# A minibinder against Saposin B-type domain-containing protein

The target is Saposin B-type domain-containing protein.

Target sequence: MFKSRSEELLDSIQTNIECPPATQDISLNLYNRKICVEKANYGPANPELDNNNFWQKKAELFKTSVEEAQTMRCKNCAAFVIKEKMRRCIEKGIASTSINEEDIAKDIIDEANLGYCELFDFKCAGDRTCDAWITGGPLGDS

Starting binder sequence: SIQRILKIFLKYMKKNLSEVKKDPKKLKEEFKAILIVEGDYDEEEVAEFDDDLDDLAEEFFRENF

Predicted structure:
Amino acid sequence: MFKSRSEELLDSIQTNIECPPATQDISLNLYNRKICVEKANYGPANPELDNNNFWQKKAELFKTSVEEAQTMRCKNCAAFVIKEKMRRCIEKGIASTSINEEDIAKDIIDEANLGYCELFDFKCAGDRTCDAWITGGPLGDS
Amino acid sequence: SIQRILKIFLKYMKKNLSEVKKDPKKLKEEFKAILIVEGDYDEEEVAEFDDDLDDLAEEFFRENF
Repeated sequence: MFKSRSEELLDSIQTNIECPPATQDISLNLYNRKICVEKANYGPANPELDNNNFWQKKAELFKTSVEEAQTMRCKNCAAFVIKEKMRRCIEKGIASTSINEEDIAKDIIDEANLGYCELFDFKCAGDRTCDAWITGGPLGDS
Repeated sequence: SIQRILKIFLKYMKKNLSEVKKDPKKLKEEFKAILIVEGDYDEEEVAEFDDDLDDLAEEFFRENF
């Protein structure tokens, strides 16, 4: 569909300035994600399961109870960005694949509780956690 | 969960059947790509569901083609 001249300019400016590269380049996202896995134990892989060993280790690291450690998730981390602009960056990155439409991207973001981690610079799942978790998040519309 | 993400994708594929690949093996590879690229899984996690993905692709193909 043909966009107006002003819409083309606004899109170009916003894309170049405000969308982190990892939201647009899947190889970069996976590389940065791997660093979070290896250096900060990004996980658990399936947050819906009990994951007792994972949470015990996190509780030891943060010197707190398992119950408190289980509340420390990307979705409430100070480095976790869920602002409208960032959500659209993630949607755009997902929709640019040959298999996705905009509505599919929105549903995937909601199901996986996706946001952008500014600490490790990748698209991360809100129900996972990592060793670098920081209280006071997310960064977004409260 | 893997099952919920795939359910979303299957819903949209049913709306656009004319664009769906008519090969269960290609459908399976597309499911794996979606989980890794969009669903925040890695190859090791997806490999645990390989047989389930085969079954899902075959079932989808049989019911819609």

All structures and binding effects here are computed estimates, yet to be tested by experiment.

## The binder's terminal helices

It seems that F61A, placed in the starting design, is inconsequential for predicted binding. Neither phenylalanine nor alanine at this helix 4 position keeps a steady contact with the target, which probably explains the tolerance. The starting design remains the running best.

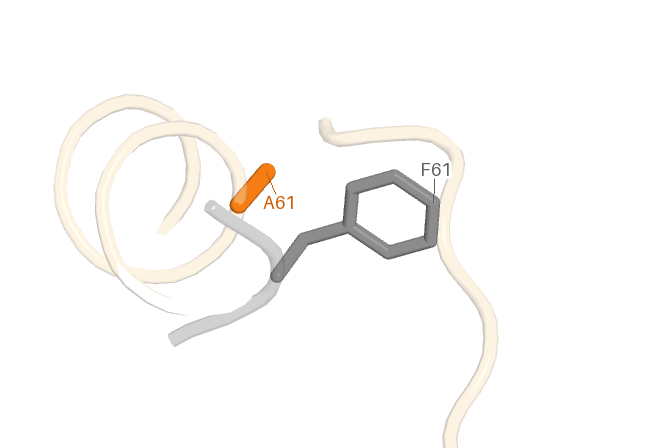
F61A, with no target residue near enough to draw; close-ups show the old side chain in gray, the new in orange and target residues in blue. Here and below, any dashes link polar atoms that lie close in one sampled model; the text goes by what most predictions agree on, which may be fewer bonds.

Per the predictions, I5Y appears to compromise binding. Ile5, on binder helix 1, rests against target Glu111, whereas the tyrosine design cannot be placed with confidence. An aromatic ring may be too bulky here.

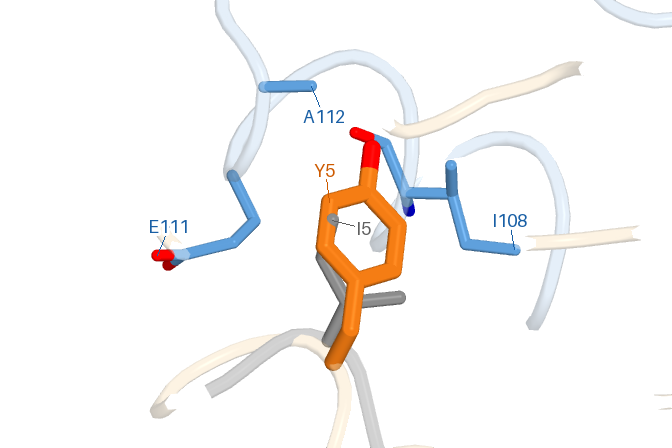
I5Y laid onto the earlier design's pose, with target Ile108, Glu111 and Ala112.

As for I8W, predicted binding suffers. Binder Ile8, a helical turn further on, lies against target Asp107 and Glu111. Tryptophan leaves the pose uncertain, suggesting that shape matters here as well as hydrophobicity.

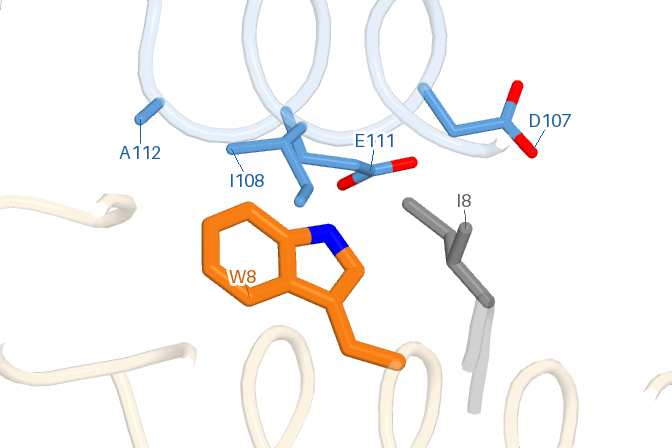
I8W with target Asp107, Ile108, Glu111 and Ala112.

## The loop after helix 3 and the helical contacts

It seems that Y41P is unfavorable to modelled binding. Binder Tyr41 only grazes target Arg33, Ala45 and Arg128, yet the proline design has no reliable pose. Such light contacts explain little; proline may instead distort this loop by restricting its backbone.

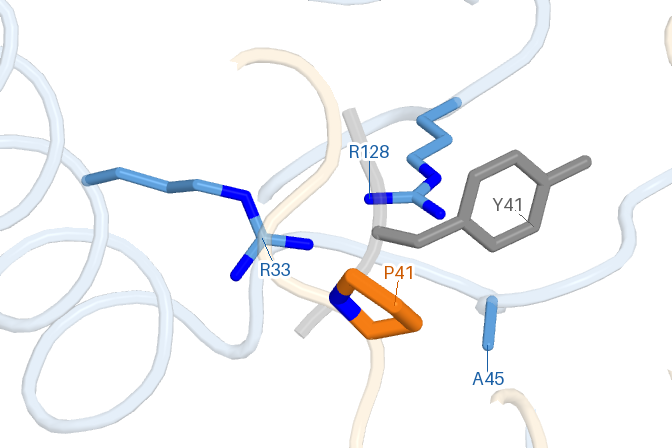
Y41P with target Arg33, Ala45 and Arg128.

Per the calculations, Y12G appears to weaken binding. Tyr12 of binder helix 1 packs against target Asp103 and Ile104 and hydrogen-bonds to Asp107. Glycine removes that side chain and may loosen the helix, and no clear binding mode emerges.

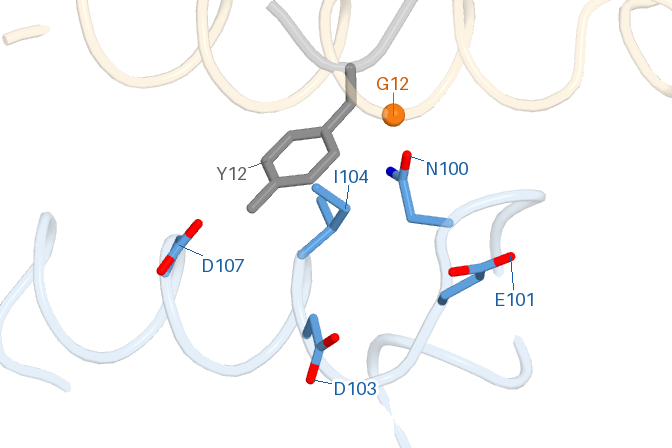
Y12G with target Asn100, Glu101, Asp103, Ile104 and Asp107.

With I36T, predicted binding suffers. Ile36 of binder helix 3 makes a hydrophobic contact with target Leu30. The smaller, more polar threonine plausibly suits that neighbor less well, although the new pose is too uncertain to show it.

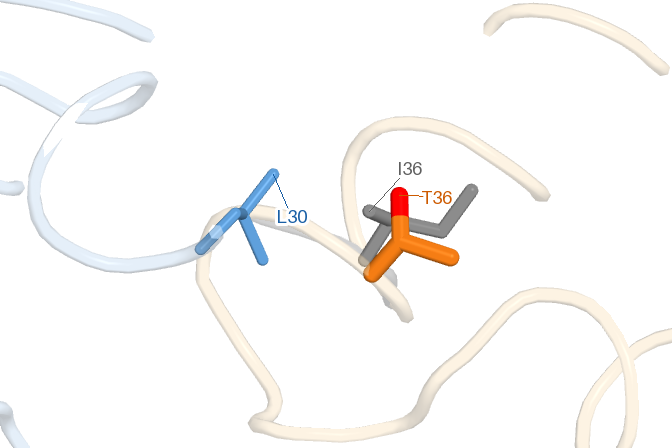
I36T beside target Leu30.

It seems that I5W/E30V/E38Q/D40Y is unfavorable to predicted binding. In the running best, Ile5 meets target Glu111, Glu30 has no steady partner, and Glu38 contacts target Ile94, Asn100 and Ile108. Binder Asp40 forms salt bridges with target Arg33 and Arg128. The mutant has no dependable pose, and no single mutation can be blamed.

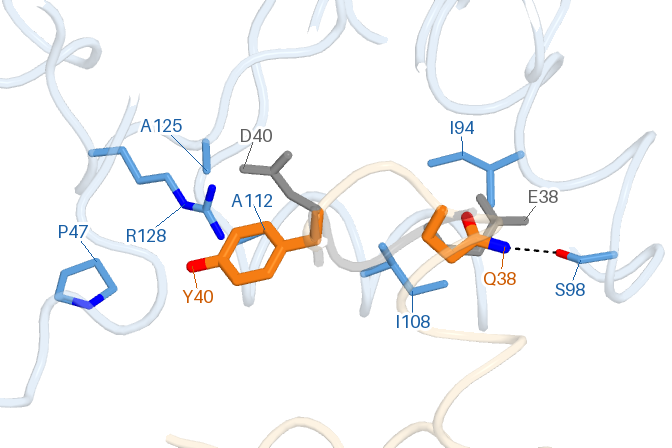
D40Y and E38Q with target residues including Ile94, Ile108, Ala125 and Arg128.

Per the predictions, D40W alone appears to compromise binding. Besides pairing with the arginines, binder Asp40 hydrogen-bonds to target Tyr42 and the backbone of Ala125. The tryptophan design is not confidently placed, perhaps because a large, mostly nonpolar ring fits this polar site poorly.

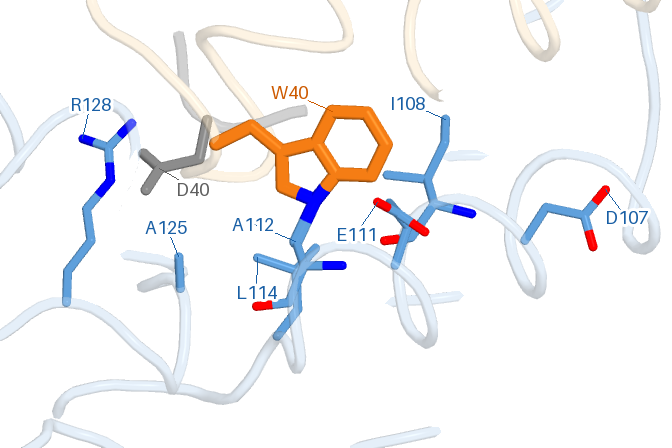
D40W with target residues including Ala112, Leu114, Ala125 and Arg128.

In the case of I8N, modelled binding suffers. The packing of binder Ile8 against target Asp107 and Glu111 gives way to an unresolved pose. Together with the tryptophan result, this suggests a preference for a medium-sized aliphatic side chain.

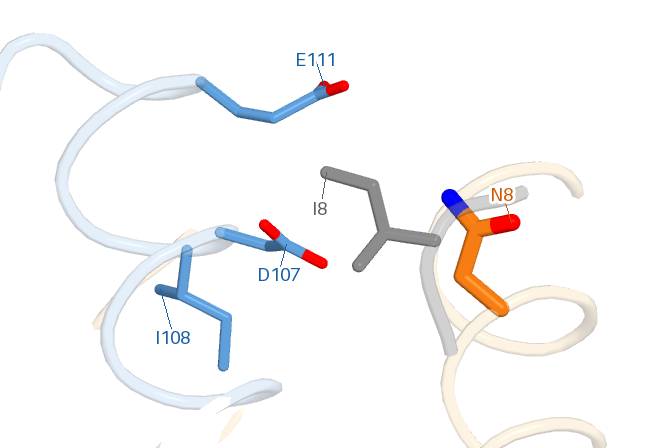
I8N with target Asp107, Ile108 and Glu111.

It seems that Y12H/E30W/Y41S/E45Q is unfavorable to computed binding. The binder gives up the Tyr12 hydroxyl that can bond to target Asp107 and the Glu45 charge that pairs with target Arg128, while its Glu30 and Tyr41 have little contact to lose. No trustworthy pose results, and the effects cannot be separated. The starting design is still the running best.

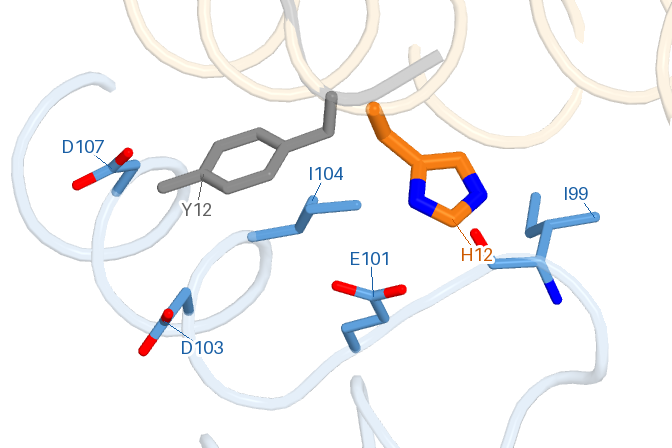
Y12H laid onto the earlier design's pose, with target Ile99, Glu101, Asp103, Ile104 and Asp107.

## Around target Arg33 and Glu111

Per the predictions, D40Q appears to boost binding, and this design becomes the running best. Binder Gln40 loses the salt bridges to target Arg33 and Arg128, but still packs against Arg33 and Ala125, keeps the hydrogen bond to Tyr42 and adds one to the Lys123 backbone.

The pose also shifts: binder Lys11, Tyr12 and Lys15 gain packing on target Ile104, Ile99 and Glu101, respectively, while binder Ile8, Ile36 and Val37 lose contacts with target Glu111, Leu30 and Lys123. The gain may owe as much to this repositioning as to glutamine's own contacts.

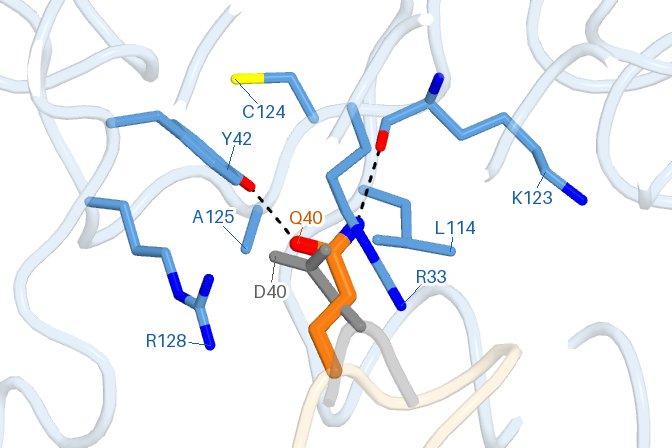
D40Q with target residues including Arg33, Tyr42, Lys123, Ala125 and Arg128.

As for I36E, predicted binding suffers severely. Binder Ile36 now only brushes target Arg33, so its contacts do not explain the size of the loss, and the glutamate design has no well-defined pose. Like threonine, glutamate may be too polar for this position.

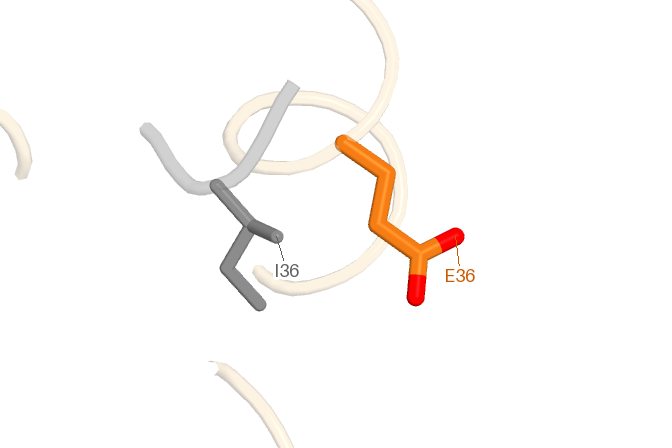
I36E, with no target residue close enough to draw.

It seems that R4G, placed in the running best, is strongly favorable to predicted binding, and it is carried forward. Binder Arg4 packs against target Glu111 and forms a salt bridge with it, whereas glycine hardly reaches it. Binder Tyr41 also loses a hydrogen bond to Glu111, but binder Ile8 gains packing on target Ile108 and Glu111. Removing the long side chain may let helix 1 seat better, outweighing the lost charge pair.

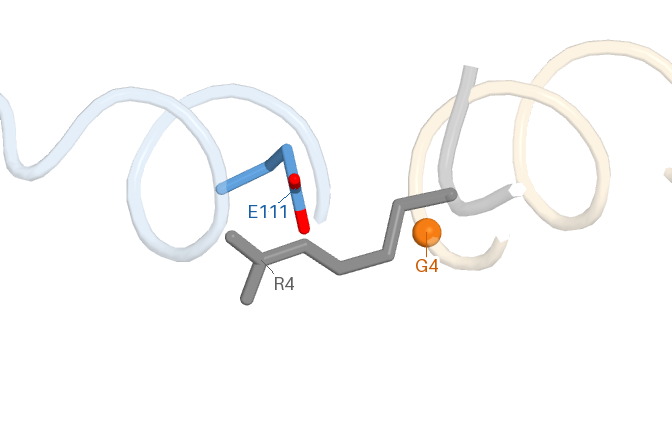
R4G beside target Glu111.

## The end of helix 3 and the wider interface

Per the calculations, I36M/E38R/G39L/E45D appears to compromise binding badly. In the running best, Glu38 lies against target Ile94 and Ser98, hydrogen-bonds to Ser98 and forms a salt bridge with Lys123. Binder Gly39 sits just off target Ile108 and Ala112, binder Ile36 skims target Arg33, and binder Glu45 meets target Asn46. Arginine could repel the lysine and leucine could crowd the loop, but the mutant cannot be reliably placed and neither effect is isolated.

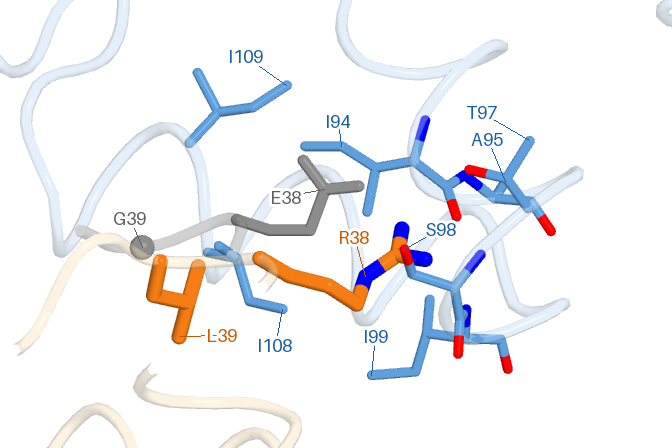
E38R and G39L laid onto the earlier design's pose, with target residues including Ile94, Thr97, Ser98 and Ile108.

With I5L/V37E/G39A/Q40D, predicted binding improves, giving a new running best. Binder Leu5 keeps the packing on target Glu111. Binder Glu37 lacks valine's packing on target Ile26 and backbone hydrogen bond to Arg33, and binder Ala39 only grazes target Ile108, Ala112 and Leu114.

The restored Asp40 regains its salt bridges with target Arg33 and Arg128, while binder Glu38 adds packing on target Ile26 and hydrogen bonds to Thr97 and, through its backbone, Lys123. No one mutation can be credited. Since glutamine is favored in the starting design, the preference at position 40 may depend on its surroundings.

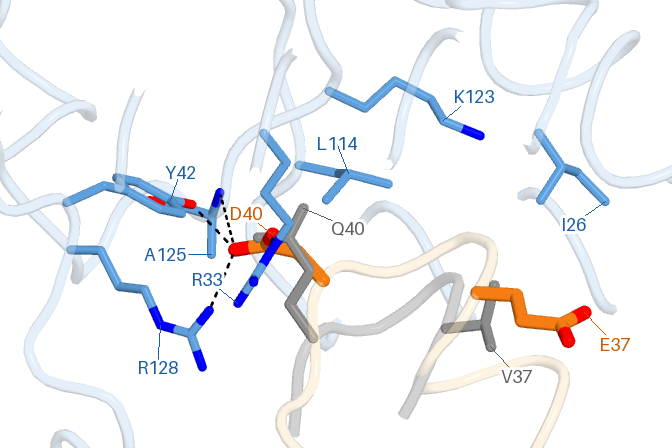
Q40D and V37E with target residues including Ile26, Arg33, Tyr42, Lys123 and Arg128.

It seems that G4R/L5I/E37V/F60V is strongly unfavorable to modelled binding. Binder Arg4 recovers its salt bridge with target Glu111, which Ile5 also contacts; binder Val37 returns to target Ile26, and position 60 stays without a steady partner. However, binder Ile8 loses target Glu111, and binder Glu38 loses target Ile26 and Thr97. The change at Ile8 partly reverses that seen with R4G, making arginine a plausible contributor, although the other mutations may share the cost.

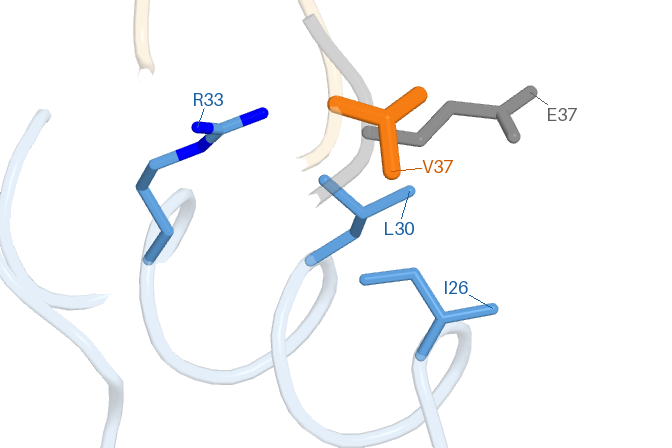
E37V with target Ile26, Leu30 and Arg33.

Per the predictions, L5W/I8R/Y41M/E48Y appears to weaken binding, and it is not kept. Binder Trp5 extends its packing to target Ile108 and Ala112, and binder Arg8 trades contact with Ile108 for salt bridges to target Asp107 and Glu111. Binder Met41 lacks tyrosine's packing on Ala112, while binder Tyr48 exchanges a hydrogen bond to target Asn46 for packing on target Glu48 and Leu49. Elsewhere, binder Tyr12, Ile34 and Glu38 lose contacts with target Ile104, Ser98 and Lys123, respectively, and these losses may outweigh the additions.

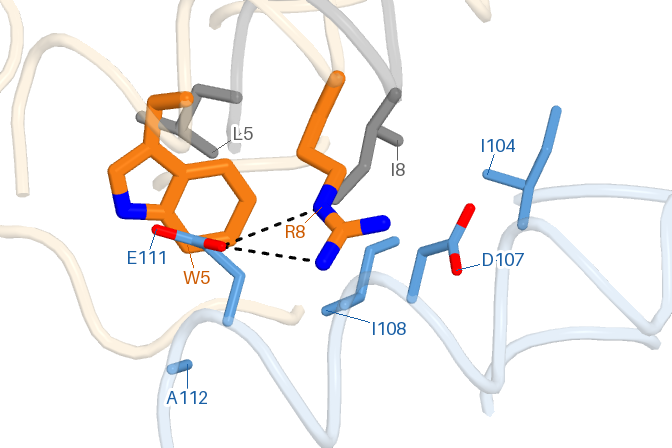
I8R and L5W with target Ile104, Asp107, Ile108, Glu111 and Ala112.

## The whole interface

The best design overall carries R4G/I5L/V37E/G39A, with Asp40 restored, and is predicted to bind far better than the start, with a confidently modelled interface.

Final binder sequence: SIQGLLKIFLKYMKKNLSEVKKDPKKLKEEFKAILIEEADYDEEEVAEFDDDLDDLAEEFFRENF

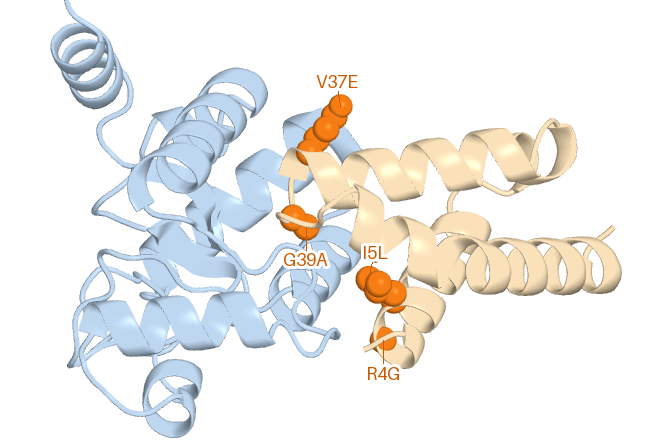
The final complex, with the target in pale blue, the binder in pale orange and side chains that differ from the start as orange spheres.

The predictions favor a binder whose helix 1 lies along target Ile104, Asp107, Ile108 and Glu111. That face works best with glycine rather than arginine at position 4, leucine or isoleucine at 5, isoleucine at 8 and tyrosine at 12, with Lys11 pairing with target Asp107.

They also favor a largely acidic stretch from helix 3 into helix 4. Binder Glu38 engages target Thr97, Ser98 and Lys123, aspartate or glutamine at position 40 bonds to target Tyr42, and binder Asp40, Asp42 and Glu45 meet the basic patch of target Arg33 and Arg128. Nearby, the favored designs keep Ile34, Ile36, Tyr41 and a small residue at 39.

The predictions argue against aromatic rings at binder positions 5, 8 and 40, polar replacements at 8 and 36, glycine at 12 and proline at 41. Arginine at 38 and leucine at 39 are suspect, though tested only in combination. Extra salt bridges to target Glu111 are not expected to help when they come at the expense of helix 1 packing.